# Minibinder design against Acetobacter chemotaxis protein methyltransferase

Target sequence: MITLAEQNLSGGDIPYDESDFNNIRNILKEKSGISLSASKKPLVYSRLSRRVRLCSLPDFRSYVSFVNSPAGSEEQLCMIDALTTNVTNFFREKHHFEHFSQIVMPEIIRRAERGEKVRIWSSACSSGQEPFSIAMTILDSFPKANNYNIKILATDISFEMIDFCRRGVYSLKETESIPDNFLKKWSRKTGNEIHFSDDLKELVSFKNLNLLKPWPMQCQFISIFCRNVAIYFDRDTQNMLWRRLSDALLPGGYLYIGHSEKIAPEIVPDITPCGCPTTYRKDI

Starting binder: MLLRLRFRRFRVEVEAKRPLEDLSPEELVLELIRGFGAVDYVPSEEAKRMGSERLASLLRAMGASKARIEVEGKRYVVRMDEEGNIRIEEE

Modelled complex:
Amino acid sequence: MITLAEQNLSGGDIPYDESDFNNIRNILKEKSGISLSASKKPLVYSRLSRRVRLCSLPDFRSYVSFVNSPAGSEEQLCMIDALTTNVTNFFREKHHFEHFSQIVMPEIIRRAERGEKVRIWSSACSSGQEPFSIAMTILDSFPKANNYNIKILATDISFEMIDFCRRGVYSLKETESIPDNFLKKWSRKTGNEIHFSDDLKELVSFKNLNLLKPWPMQCQFISIFCRNVAIYFDRDTQNMLWRRLSDALLPGGYLYIGHSEKIAPEIVPDITPCGCPTTYRKDI
Amino acid sequence: MLLRLRFRRFRVEVEAKRPLEDLSPEELVLELIRGFGAVDYVPSEEAKRMGSERLASLLRAMGASKARIEVEGKRYVVRMDEEGNIRIEEE
Repeated sequence: MITLAEQNLSGGDIPYDESDFNNIRNILKEKSGISLSASKKPLVYSRLSRRVRLCSLPDFRSYVSFVNSPAGSEEQLCMIDALTTNVTNFFREKHHFEHFSQIVMPEIIRRAERGEKVRIWSSACSSGQEPFSIAMTILDSFPKANNYNIKILATDISFEMIDFCRRGVYSLKETESIPDNFLKKWSRKTGNEIHFSDDLKELVSFKNLNLLKPWPMQCQFISIFCRNVAIYFDRDTQNMLWRRLSDALLPGGYLYIGHSEKIAPEIVPDITPCGCPTTYRKDI
Repeated sequence: MLLRLRFRRFRVEVEAKRPLEDLSPEELVLELIRGFGAVDYVPSEEAKRMGSERLASLLRAMGASKARIEVEGKRYVVRMDEEGNIRIEEE
């Protein structure tokens, strides 16, 4: 028996043109209020190509027709979700957490043991996988972290997402990417739910924040995660955001961005790539 | 056996010889609706062929030759012949 999803894969690019992009833009604007600029055409392809294949459709033209039909009403919701959510798996882009553990944690520990305030920022945390992954990484490297002045600031524009994050409760399926020893240490299973421990939740402060407005916090961060959120902004806005994030970093601090994002050197000259993909270090 | 399945506003009935154990009831409804939608709503011969193949594969796995689908109050009958050809008729 051939699996349903596997047989619709052509093995190559899915046909996709400007009209298809514009139709998807219009649906997204109508249903969510989000406006995608023309520069986001590749992003839409990247986010939806798997969905087109899942629906066993040969091209984006057919996908647009389907999502506009009565039979496609649930897929339309999935499409909007795929275009608007930053949430994926715990430890998404694992190399960032490996770098954080190996390179950033020694400095975090040194500062914390001197009594200094240490802050990490998860700047578009969505449903909380990123900040809790950071928290697990901190506790794995520094089990006594809660005895020190260490906090993760986790922010998102959505009040609904922030409320969800504060509960710290996920389905078993949602936690599949968490190492079993981390689950044993910092969670408990209740039925089909995983409940994060108080020790884990204590490291994270969840706040509502719009990245494009003035920020109320005055502290500088030893590390900032701003991954996979810039896709919602035009290039000028992205460049301004990168500069503002660099200004919020401590000297020698690290900025992690998403796998499809890149910061041009002329835009933020005081941060440089550091050899880990999509990872930038602020000049000392 | 008569499988009566629901997901949101979709309703599906299948006279099956066996359940399709790899999919939950909700997943089965969605898979059938995707195949149906490709055939009935998408103006592309390639999409209709792919949707027909999806429907035939699902029905064959259940030992079924027919499914009834209700979408937005309209009722349809999906039929598969012995060659695996799919035909859809509004009731």

All structures and outcomes described here are computed predictions, and none has been verified by measurement.

## Helices 1 and 2 opposite target P58 and E75

The first candidate is E31Q+E46K+I88V. Binder E46 rests against target P58, while E31 and I88 make no lasting contact. The thing to know about this combination is that it is predicted to strengthen the interaction. K46 still meets target P58, and Q31 and V88 stay out of the interface, so the contacts do not explain the gain. All three substitutions carry forward into the current lead.

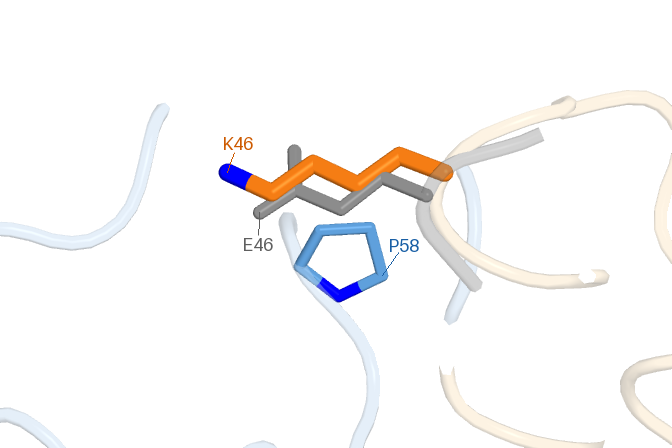
E46K beside target P58, with the old side chain in gray, the new one in orange and the target in blue. These views use one predicted model apiece and draw its polar contacts as dashes; the text counts only contacts that most of the models share.

In R11K+M50A+R54Q, binder R11 has no regular partner, M50 lies across target S56, L57 and P58, and R54 hydrogen-bonds to target S56 and the backbone of target L54. This variant is expected to bind less strongly than the current lead. A50 and Q54 only graze the target, and binder R34 loses its salt bridge to target E75. The shorter side chains probably give up useful packing and hydrogen bonds.

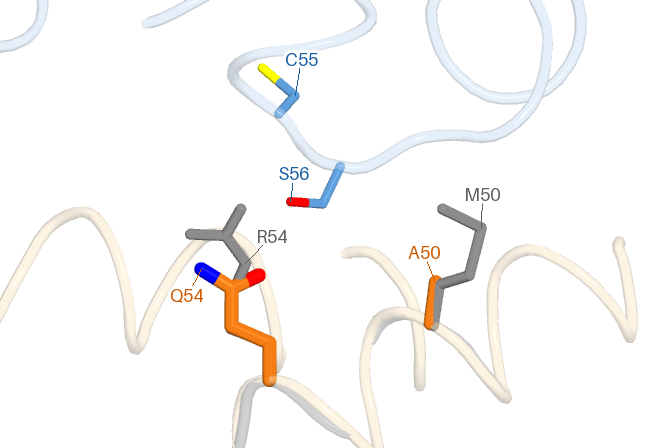
R54Q and M50A near target C55 and S56, with the old binder overlaid on the new pose.

R34Y replaces a binder arginine that contacts target C55 and F66 and forms a salt bridge with target E75, close to the like charge of target R51. Introduced into the current lead, it produces a large loss in predicted binding. Y34 keeps the packing and hydrogen-bonds to target E75, while binder L30 loses contact with target E74. A neutral hydrogen bond appears to be a poor replacement for the charge pair, even with the nearby repulsion removed.

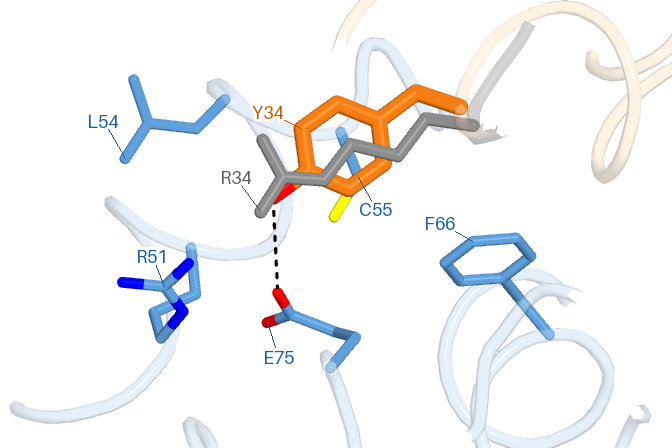
R34Y among target R51, L54, C55, F66 and E75.

D40A removes a carboxylate from binder helix 1 that has no consistent target partner. The substitution strengthens the modelled interaction and joins the current lead. A40 has no partner either, so direct contacts offer no explanation. Alanine favors helices more than aspartate does, and it may steady the helix that presents binder R34 and Y41.

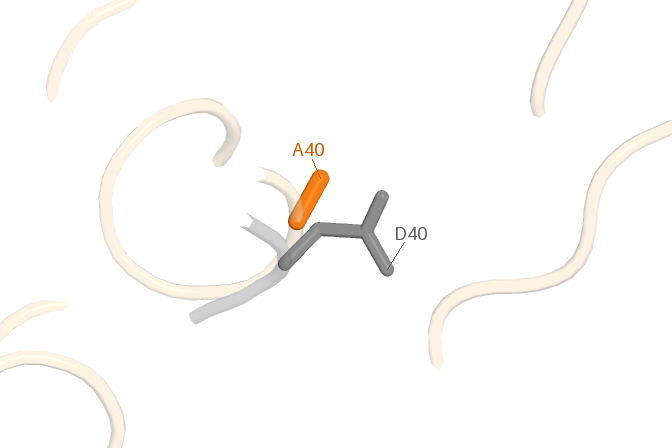
D40A, with no target residue near enough to be drawn.

A47M enlarges a binder helix 2 alanine that sits against target P58. When binding is computed, the variant falls far below the current lead. No reliable bound arrangement emerges, so its contacts are unknown. A plausible cause is that methionine does not fit where the helix approaches the proline ring.

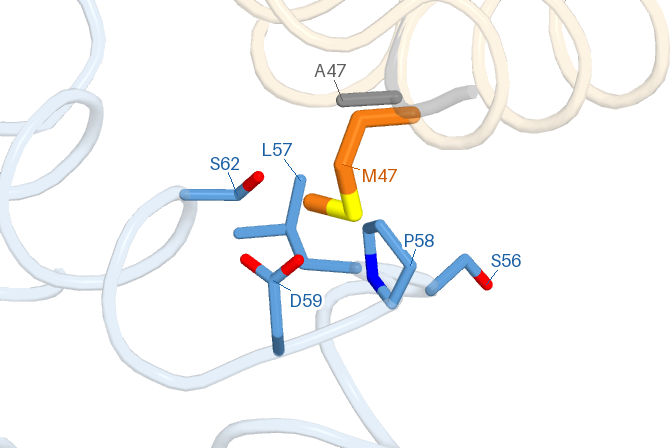
A47M overlaid on the earlier pose, near target S56, L57, P58, D59 and S62.

F7T+R34Y+A47Y changes three binder contacts: F7 with target E74, R34 with target C55 and E75, and A47 with target P58. Together the substitutions produce a large loss in predicted binding, and the binder cannot be placed with confidence. R34Y is unfavorable alone and tyrosine may crowd position 47, but their shares cannot be separated from that of F7T.

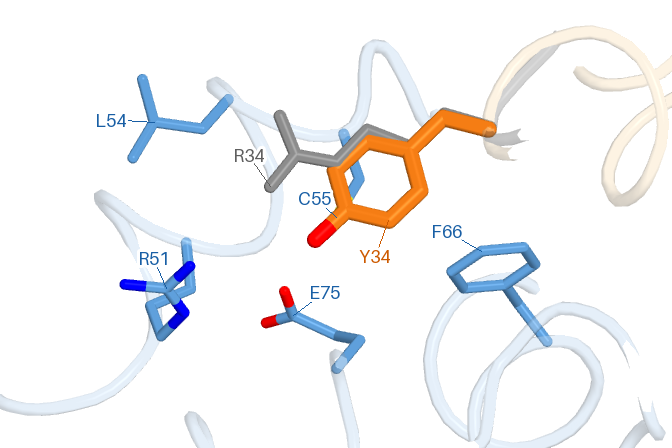
R34Y overlaid on the earlier pose, with target R51, L54, C55, F66 and E75.

## Around the target's S56–P58 loop

In I33L+P43H+M50Q, binder I33 contacts target A71, P43 brushes target S65, and M50 covers target S56 through P58. This set is predicted to weaken the interaction greatly. L33 only skims target F66 and A71, H43 has no stable partner, and Q50 meets target P58 and hydrogen-bonds to the backbone of target S56. Binder R9 gains a hydrogen bond to target S73, but binder F10 leaves target A71 and the R34 salt bridge disappears. The new polar contacts seem unable to repay these losses.

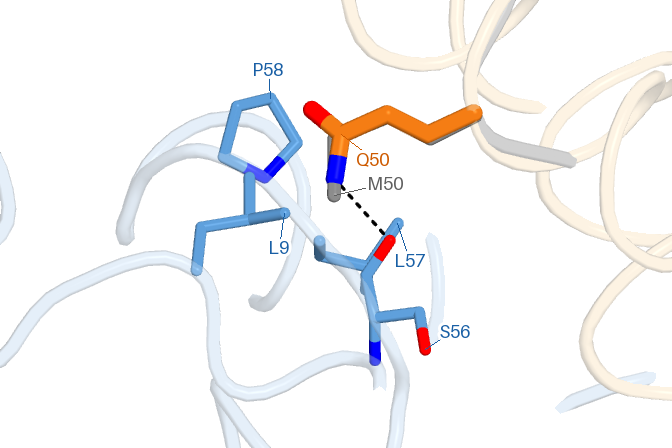
M50Q with target L9, S56, L57 and P58, the old binder overlaid on the new pose.

R18K+R54Q+V71I alters binder R18, which lies outside the interface, R54, which hydrogen-bonds to target S56, and V71, which touches target P70. The variant is expected to bind about as strongly as the current lead and is not adopted. Q54 makes only glancing contact with target C55 and S56. I71 reaches both P70 and A71 on the target, while binder F36 and E72 lose their contacts there. Either the R54 hydrogen bond is dispensable or I71 compensates, which tentatively points to M50A in the earlier loss with R54Q.

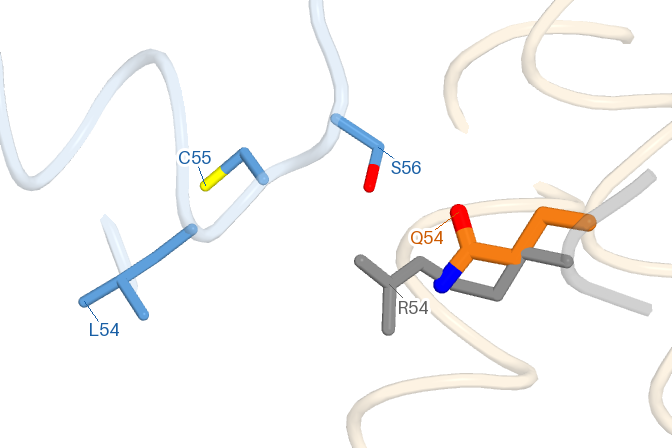
R54Q beside target L54, C55 and S56.

A47R puts a long, charged side chain where the binder's alanine meets target P58. In the current lead, it produces a large drop in computed binding. As with methionine and the tyrosine-containing variant, no dependable complex is obtained. These side chains differ in chemistry but share bulk, so lack of room is the likeliest explanation.

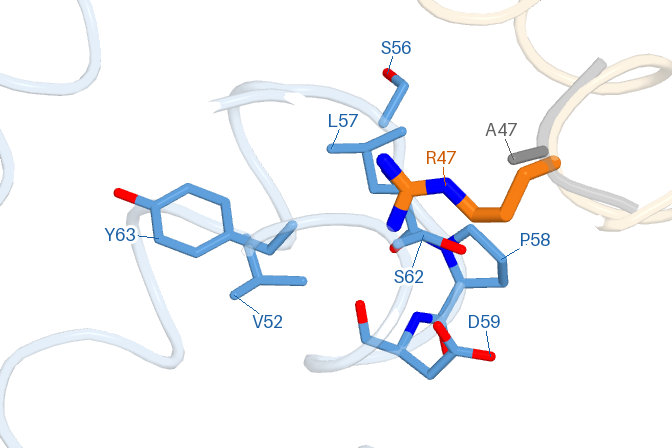
A47R overlaid on the earlier pose, among target V52, S56, L57, P58, D59, S62 and Y63.

## Along target S69–E74

In I33K+P43K+S44T, binder I33 leans on target A71, while P43 lightly contacts target S65 and S44 does the same with target P58 and S62. The combination sharply weakens the predicted interaction and leaves the binding geometry uncertain. Burying a lysine charge against target A71 could be costly, although the two loop substitutions may also contribute.

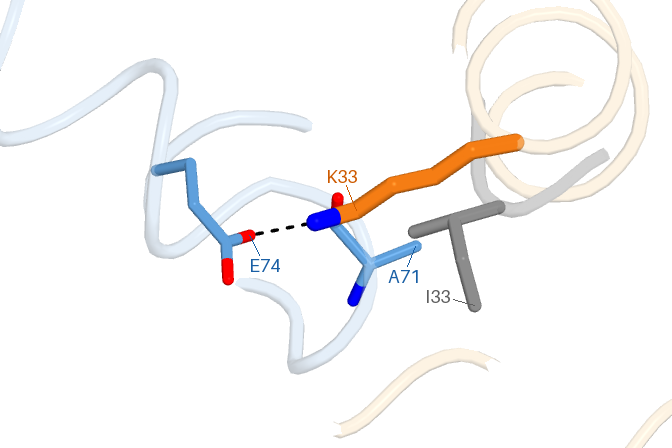
I33K near target A71 and E74.

I33L+F36M+Y41N changes three binder residues that converge on target A71, with Y41 also covering target S69 and P70. The variant is modelled as binding far less strongly than the current lead. L33 and M36 make only faint contact, and N41 retains just target S69. The hydrophobic cover over this loop probably comes apart. As in the other candidate containing I33L, binder F10 leaves target A71 and the R34 salt bridge is lost, though neither candidate isolates that substitution.

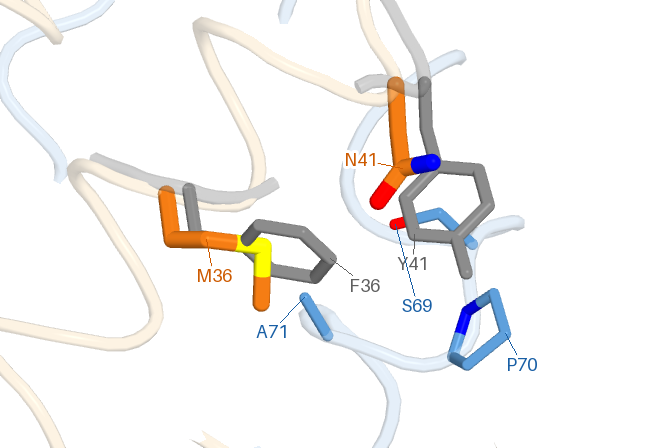
Y41N and F36M beside target S69, P70 and A71.

L30M swaps a binder leucine lying against target E74 for a more flexible hydrophobic residue. It produces essentially no net change in predicted binding, and the current lead stands. M30 keeps the contact with target E74 while binder F7 loses its own, suggesting that this patch tolerates some rearrangement.

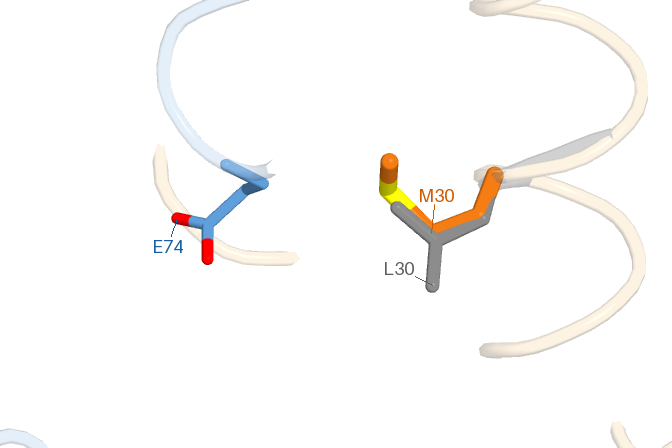
L30M beside target E74, with the old binder overlaid on the new pose.

E72G removes a binder loop side chain that rests on target P70. It leaves the computed interaction much as it is and is not carried forward. G72 scarcely reaches the proline, binder V71 gains contact with target A71, and binder L30 parts from target E74. The glutamate probably contributes little.

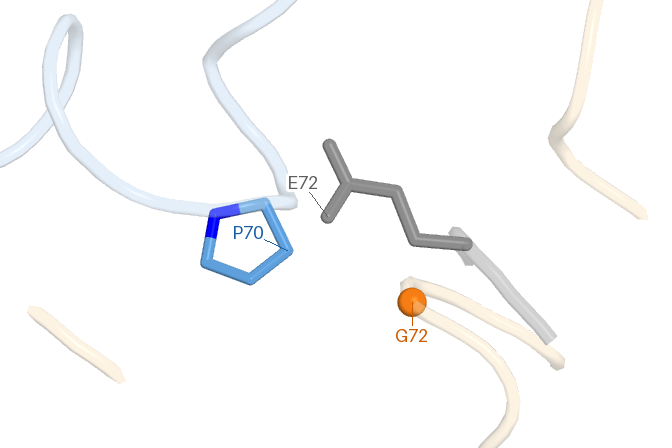
E72G next to target P70.

In F7Y+F10H+R18K, binder F7 contacts target E74, F10 spans target A71 and E74, and R18 has no regular partner. The variant is predicted to bind less strongly than the current lead. Y7 preserves its contact and K18 stays uninvolved, but H10 only brushes target P70, A71, S73 and E74. Looser packing by the smaller, more polar histidine is a likely cause, although F10H is not tested alone.

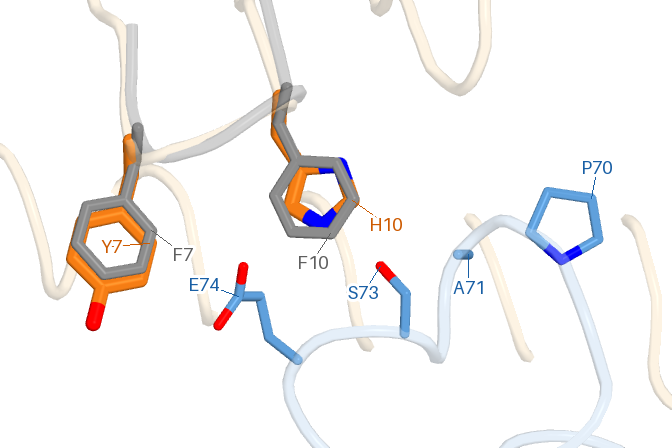
F10H and F7Y with target P70, A71, S73 and E74.

## The whole interface

The best design overall is E31Q+D40A+E46K+I88V. It is predicted to bind far better than the starting binder, and its interface is modelled with confidence. Of its four substituted residues, only K46 consistently touches the target.

Final binder: MLLRLRFRRFRVEVEAKRPLEDLSPEELVLQLIRGFGAVAYVPSEKAKRMGSERLASLLRAMGASKARIEVEGKRYVVRMDEEGNIRVEEE

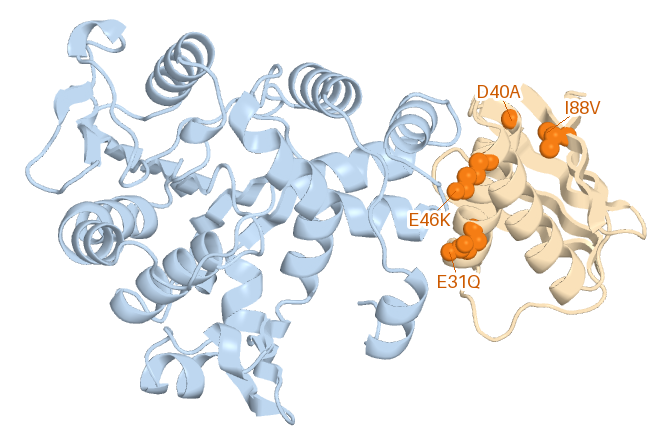
The final complex, with the target in pale blue, the binder in pale orange and side chains that differ from the start as orange spheres.

The predictions favor hydrophobic and aromatic side chains around target P70 and A71, supplied by binder F10, I33, F36, Y41 and V71. They also favor arginine at binder position 34, paired with target E75. Binder R8 forms another salt bridge, to target E74, and V42 contacts target S62, S65 and F66, though neither is varied. At target P58, the preferred arrangement is a small alanine at binder position 47 beside a long, nonpolar methionine at 50.

Binder positions 30 and 72 appear more tolerant, as may 54 and 71, and positions without direct contacts are worth exploring, as D40A shows. The predictions argue against bulk at position 47, against giving up the salt bridge at 34, and against combinations that shrink the side chains covering the two target loops or make them more polar.